# Designing a minibinder for the AcrEF/EnvCD operon repressor

Our target is the AcrEF/EnvCD operon repressor, a TetR-family transcriptional regulator from Enterobacterales.

Target sequence: MWLQQPSLRELIQEHLTAGLEHDPFQQLREKLIVGLQYIAKIPRQQALLKILYHKCEFNDEDAGRGVIREKMGFNPQTLREVLQACQQQGCVANNLDLDVVMIIINGAFSGIVQNWLMNMAGYDLYKQAPALVDNVLRMFMPDENITKLIHQNE

Starting binder: SSPRAQELLRRLGAAIDRLIAVYAALKSEADRREIARLMREIISLVDQLAEEFPGTGIEANEIFILPNQ

Here is the predicted structure of the unmutated complex.
């Protein structure tokens, strides 16, 4: 079963072709989309995440779940560096406190995954992944980029 | 890509597979002790990967999500 599943690294590499290495915002966007799509399609990953989100408040194994859930979040230093590159690129507003941005990103995607796992028949996470990512990341765009996005959708 | 990273990822994937299997068949206190042991092993392997191979993108998240080499 394990050997029959493509790795997330392989899927990310297929989406991050030559040319995207110079666009840190699109690289971040694609990693988030592929991450959600991997969860949506890989039953092994779904099974693992259900175990880690299972409430178990009466034994020592719950402490282990808590530590693992923390480590499942983005590496804070790596994510900060990516967000700093996005600020330099002009795709993330320069006036934002990146510690706050990281809290929001981790909370939003953790919440999206946890809620979907509780009701997987309720919507198609694979199909909705781009829209979910774009709406979360829109919170951090400069006002001028938001204006461009509005005009493109008209 | 390094042989050391590949071995740690293989051990991590095996521990995760074992965790899923024990949890699905959970019947006894011995099974709960094994789950706790596996969680400690997973934490240790993740920590070793992060310490020995820093600076590779969103690596901690990829470690947990990645199934195998």
């Amino acid at each position: 079963m394990w050997l029959q599943q493509p790795s997330l690294r392989e899927l990310i590499q297929e989406h991050l072709t030559a040319g995207l290495e110079h666009d840190p915002f699109q690289q971040l966007r694609e990693k988030l989309i592929v991450g959600l799509q991997y969860i949506a399609k890989i039953p092994r990953q779904q099974a693992l995440l259900k175990i880690l989100y299972h409430k178990c408040e009466f034994n020592d194994e719950d402490a282990g779940r808590g530590v693992i859930r923390e480590k499942m979040g983005f590496n804070p230093q790596t994510l900060r560096e990516v967000l700093q590159a996005c600020q330099q690129q002009g795709c993330v507003a320069n006036n934002l406190d990146l510690d706050v941005v990281m809290i929001i990103i981790n909370g939003a995607f953790s919440g999206i995954v946890q809620n979907w796992l509780m009701n997987m028949a309720g919507y198609d996470l694979y199909k909705q992944a781009p829209a979910l990512v774009d709406n979360v990341l829109r919170m951090f765009m400069p006002d001028e980029n938001i204006t461009k996005l509005i005009h493109q959708n008209e | 890509s390094s042989p050391r990273a590949q071995e740690l990822l293989r051990r991590l994937g095996a521990a995760i597979d074992r965790l899923i299997a024990v949890y699905a068949a959970l019947k006894s206190e011995a099974d709960r002790r094994e789950i706790a042991r596996l969680m400690r092993e997973i934490i240790s392997l993740v920590d070793q990967l992060a310490e020995e191979f820093p600076g590779t993108g969103i690596e901690a998240n990829e470690i947990f999500i990645l199934p195998n080499q």

Every structure and every verdict on binding here comes from computation rather than experiment.

## The binder's second and third helices

Taken as a pair, I35G+L66T appears to disfavor predicted binding. Binder Ile35, in helix 2, only grazes target Glu61, and glycine brushes target Phe58 instead. In helix 3, threonine gives up Leu66's faint contacts. The pose shifts, perhaps because glycine loosens the helix, and we keep the starting design.

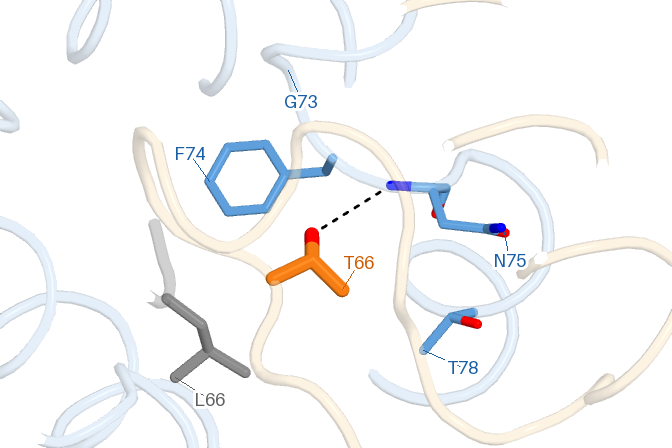
L66T near target Phe74 and Thr78, with the old binder laid onto the new pose, the old side chain gray, the new orange and target residues blue. Each close-up shows one of several predicted models, with close polar atoms joined by dashes; a bond that most other predictions lack is treated as absent in the text.

The computed verdict on I35T+F64Y+L66A: binding worsens. Binder Phe64 nestles against target Ile68, Lys71 and Met72, whereas tyrosine, in a shifted pose, rests on target Leu8. Its hydroxyl may suit that greasy patch poorly, though the other substitutions also shrink hydrophobic side chains.

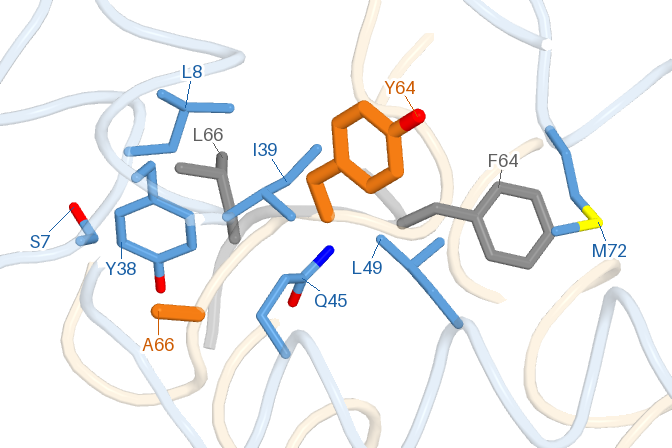
F64Y and L66A, with target Leu8, Tyr38, Gln45 and Met72.

The A36Y+I58R+N61R variant's predicted engagement with the target fades. In a different pose, binder Tyr36 reaches target Arg65 and Ile68, but loop residue 58 loses its packing against target Lys31, Phe74 and Thr78. Binder Arg61 also lands near target Lys71, where like charges plausibly repel.

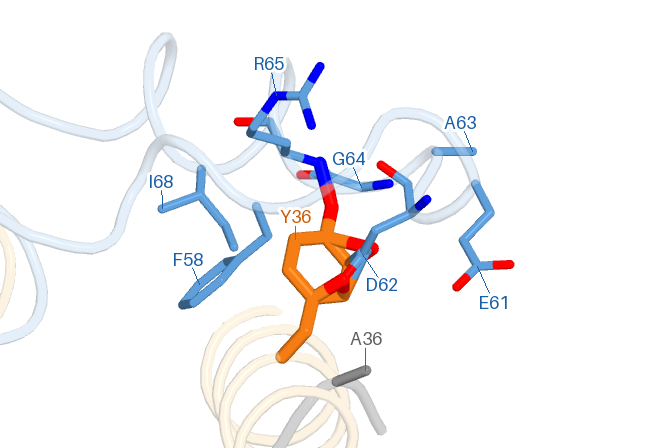
A36Y, with target Glu61, Arg65 and Ile68.

## Around the target's Lys71

For P54K+A60S, the predicted effect is strongly favorable, making this the best design so far. Binder loop position 54 has no steady target contact either way. Ala60 merely brushes target Lys71, while serine's hydroxyl hydrogen-bonds to that residue's backbone. As the pose shifts, binder Glu59 bonds to target Thr78, and binder Asn61 settles against target Met72 and Gly73. The new bond may help, but so might freeing the loop from proline. We carry both forward.

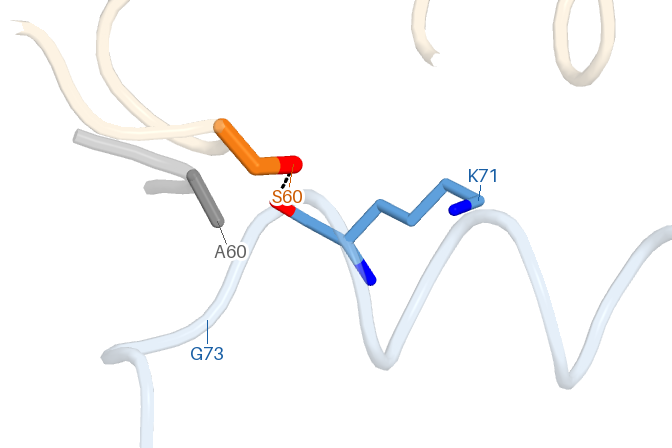
A60S, with target Lys71 and Gly73.

Consider I16R+N61E+N68I, which is predicted to worsen binding greatly. Binder Arg16 and Glu61 find polar partners in target Gln45 and Lys31. However, position 61 loses its backbone bond to target Lys71, as does binder Ser60, and isoleucine cannot keep binder Asn68's hydrogen bond to target Arg44. The new pairings apparently fail to repay those losses.

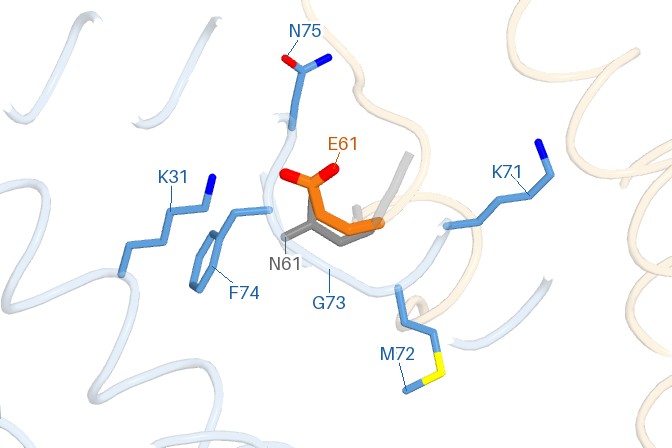
N61E, with target Lys31, Lys71 and Met72.

Under Y23I+M39I+E62D, the modelled interface becomes far weaker. Binder Tyr23 normally lies against target Ile51 and hydrogen-bonds to His54, while binder Met39 spans target Glu61, Gly64, Arg65 and Ile68. Isoleucine may lack the reach for either job, but with no reliable pose we cannot see what fails.

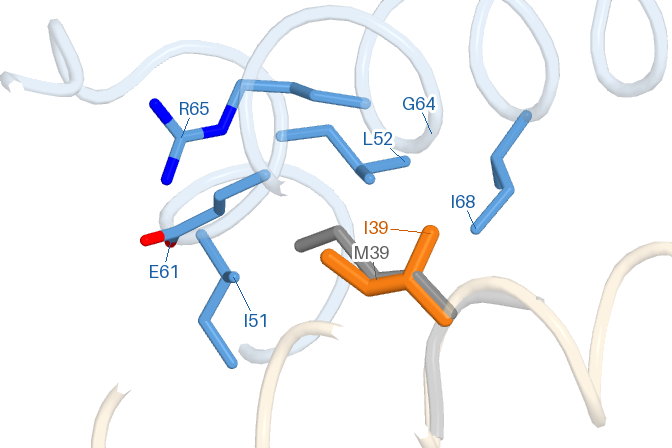
M39I laid onto the earlier design's pose, with target Gly64, Arg65 and Ile68.

## The face around the target's His15 and Tyr38

Taken together, E62D+I65F+P67I appears to favor predicted binding, and becomes the best design so far. Binder Glu62 only skims target Lys31; the shorter aspartate forms a salt bridge with it and hydrogen-bonds to target His15. Binder Phe65 keeps isoleucine's packing on target Tyr38, adding a backbone bond there and contact with His15. Replacing proline frees a backbone NH, which may explain binder Ile67's bond to target Arg44. Binder Ser60 trades its hydrogen bond for packing. All three substitutions stay, with the credit undivided.

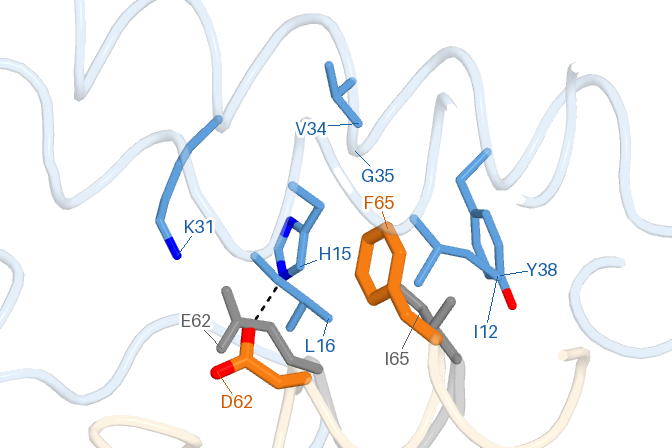
I65F and E62D, with target His15, Lys31 and Tyr38.

The computed verdict on D47E+F65L: binding holds about steady. The longer acid at binder position 47 preserves the salt bridge to target Lys71. Leucine at 65 lets go of target His15 but still leans on Tyr38, suggesting that a ring is optional. We adopt neither.

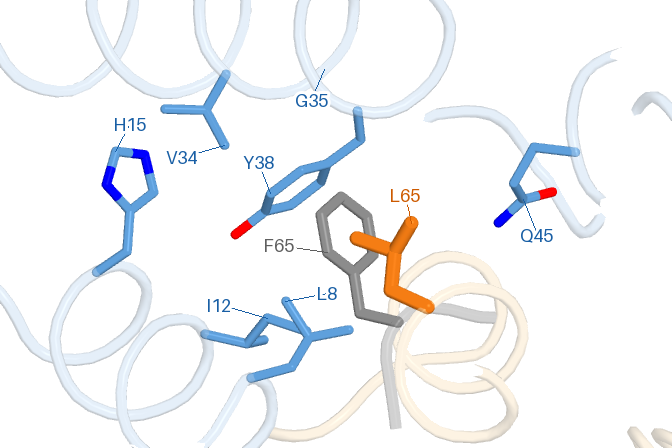
F65L, with target His15, Val34 and Tyr38.

The F65I+I67V variant's predicted engagement likewise stays about level, so the best design so far stands. Binder Ile65 retains phenylalanine's contacts and adds target Ile12. Binder Val67 keeps the bond to target Arg44, as we might expect of a bond made by the backbone.

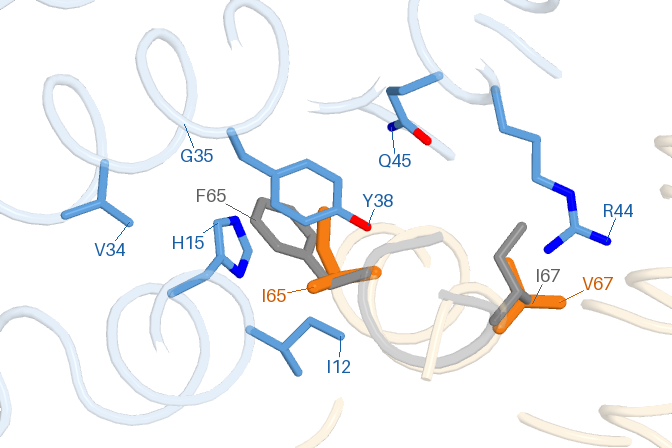
F65I and I67V, with target Ile12, His15, Tyr38 and Arg44.

For I42V+I67L, the predicted effect is essentially null, and we keep neither. Binder Val42, though smaller, still meets target Ile68. Binder Leu67 loses the backbone bond to target Arg44, and binder Asp62's salt bridge disappears too, so neither link seems indispensable.

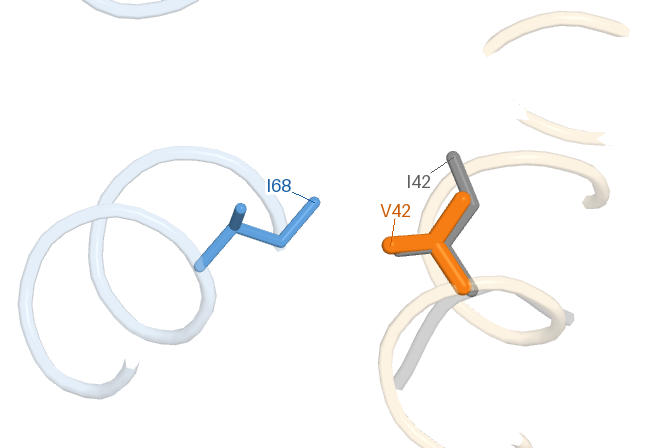
I42V, with target Ile68.

Consider D62N+F64Y, which is expected to weaken binding sharply. Uncharged asparagine at binder position 62 abandons target His15 and Lys31, just grazing Leu16. Binder Tyr64 keeps target Leu48 and Met72, but loses Ile68, Lys71 and the backbone bond to Tyr38. Again a hydroxyl seems unwelcome here, although either substitution could be responsible.

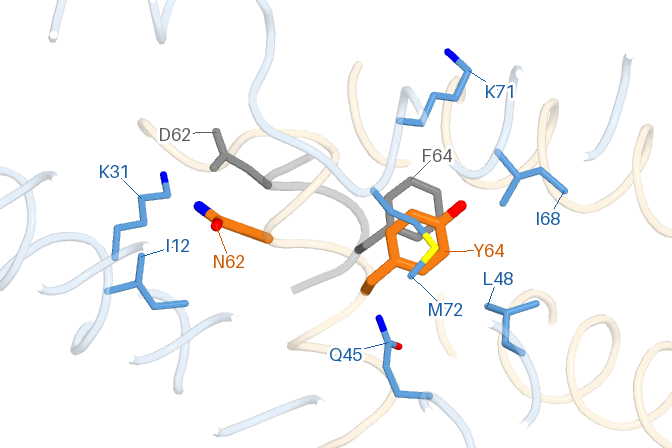
F64Y and D62N, with target Lys31, Leu48, Ile68 and Met72.

Under L19F+R32H+D62L, the modelled interface becomes much weaker, and no trustworthy pose emerges. Binder Leu19 and Arg32 make only glancing contacts beforehand, while leucine cannot reproduce Asp62's polar bonds to target His15 and Lys31. The contacts leave the cause unsettled.

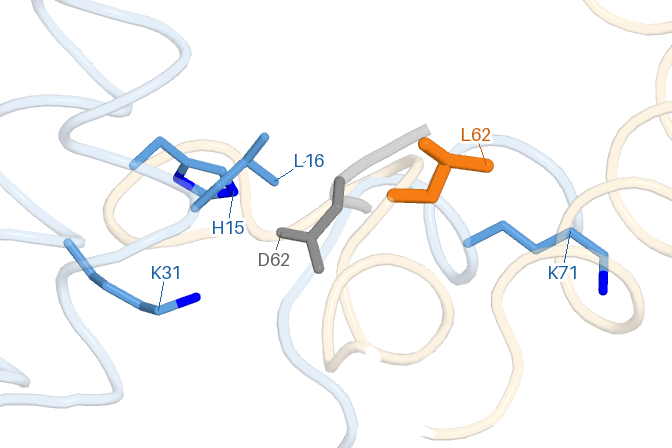
D62L laid onto the earlier design's pose, with target His15 and Lys31.

## The central packing and its rim

Taken as a set, I20V+M39A+I43M appears to disfavor predicted binding strongly. In helix 1, valine loses binder Ile20's contact with target Arg44. In helix 2, alanine keeps only target Gly64, and methionine at 43 only target Val67. Both thus let go of target Ile68, and thinner hydrophobic packing is the likely cost.

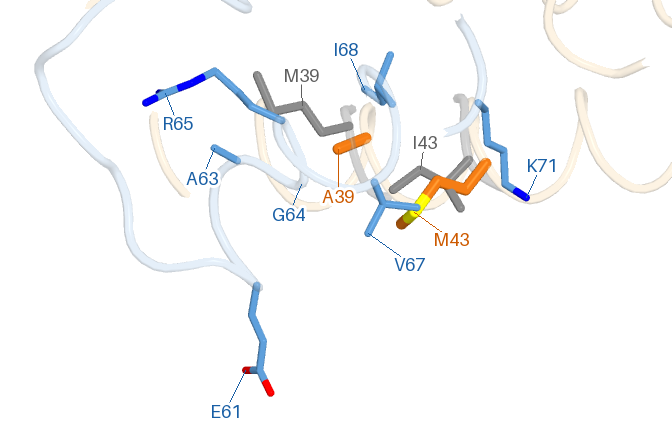
M39A and I43M, with target Gly64, Val67 and Ile68.

The computed verdict on D62R+F65Y: binding is about unchanged, and the best design so far stays. Binder Arg62 leaves target His15 and Lys31 to lie against Leu16. Binder Tyr65 loses His15 but holds target Tyr38, and binder Ser60 regains its bond to target Lys71. Even a charge reversal at 62 can apparently be accommodated.

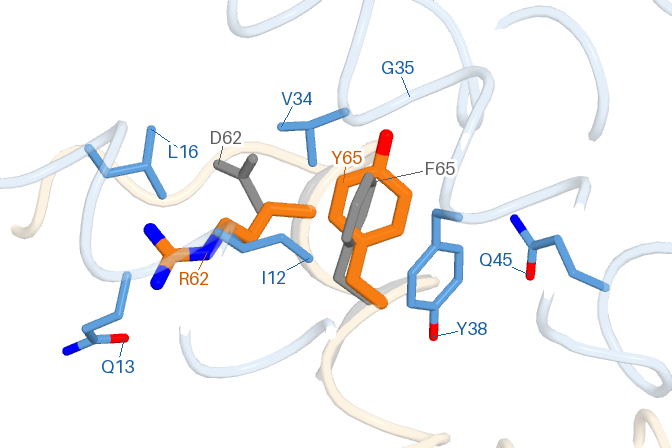
F65Y and D62R, with target Leu16, Val34 and Tyr38.

The I20Y+D62V variant's predicted engagement falls steeply, leaving no dependable pose. Binder Ile20 fits among target Arg44, Ala47 and Ile51, where tyrosine may be too bulky. Valine also removes binder Asp62's polar group, so we cannot separate the effects.

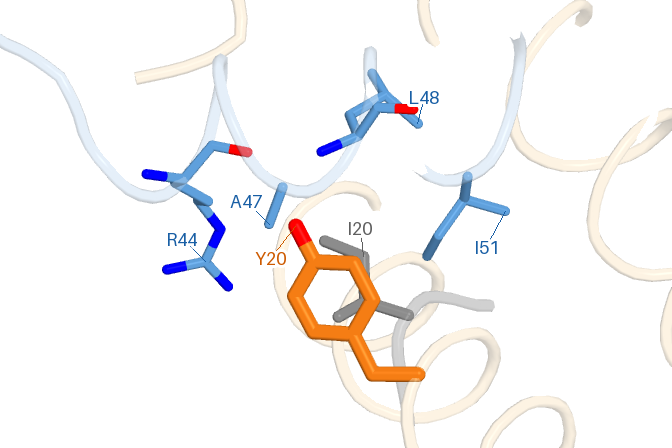
I20Y, with target Arg44, Ala47 and Ile51.

For R32Y+M39Q, the predicted effect is strongly unfavorable, again without a credible pose. Binder Arg32 only brushes target Glu61, whereas binder Met39 packs against target Gly64, Arg65 and Ile68. Glutamine has similar length but a polar tip, which may suit that surface poorly; the tyrosine could contribute as well.

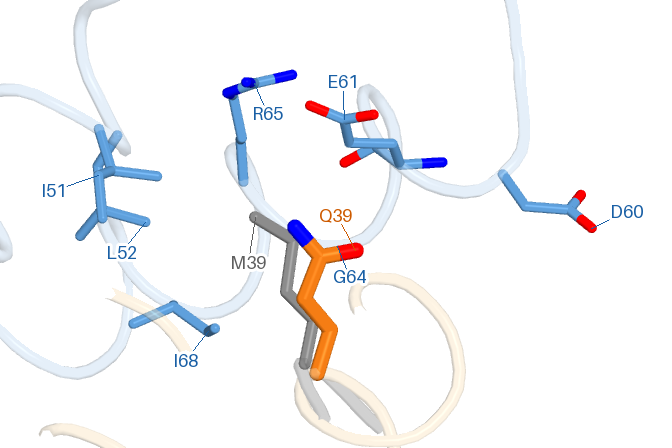
M39Q laid onto the earlier design's pose, with target Gly64, Arg65 and Ile68.

## What this target wants

The best design overall carries P54K+A60S+E62D+I65F+P67I, and is predicted to bind far better than the start.

Final binder: SSPRAQELLRRLGAAIDRLIAVYAALKSEADRREIARLMREIISLVDQLAEEFKGTGIESNDIFFLINQ

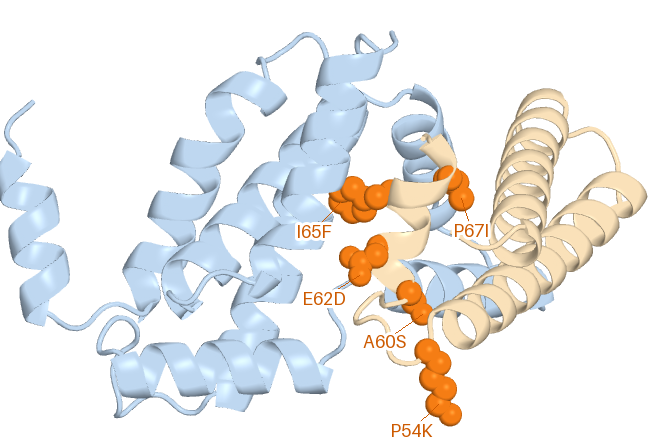
The final complex, with the target pale blue, the binder pale orange and the changed side chains as orange spheres.

The predictions favor a hydrophobic center: binder Met39, Ile43 and Phe64 around target Ile68, with binder Ile16, Ile20 and Tyr23 along the target helix bearing Leu48 and Ile51. Every variant that alters these fares worse, though always with several substitutions at once.

Around that center, they favor keeping acids at binder positions 17 and 47, facing target Arg44 and Lys71, and binder Ser60 and Asn61 beside that lysine. Binder Asn68 supplies hydrogen bonds to target Tyr38 and Arg44. The improving variants both replace a proline, at 54 or 67.

There is latitude too. Binder position 65 accepts phenylalanine, leucine, isoleucine or tyrosine against target Tyr38, while 42 takes isoleucine or valine, and 67 either of those or leucine. At 62, aspartate and arginine both serve, whereas variants with asparagine, leucine or valine fare badly.

Above all, the predictions advise against shrinking or adding polarity to the hydrophobic center, crowding binder position 20, or placing a positive charge at binder position 61 beside target Lys71.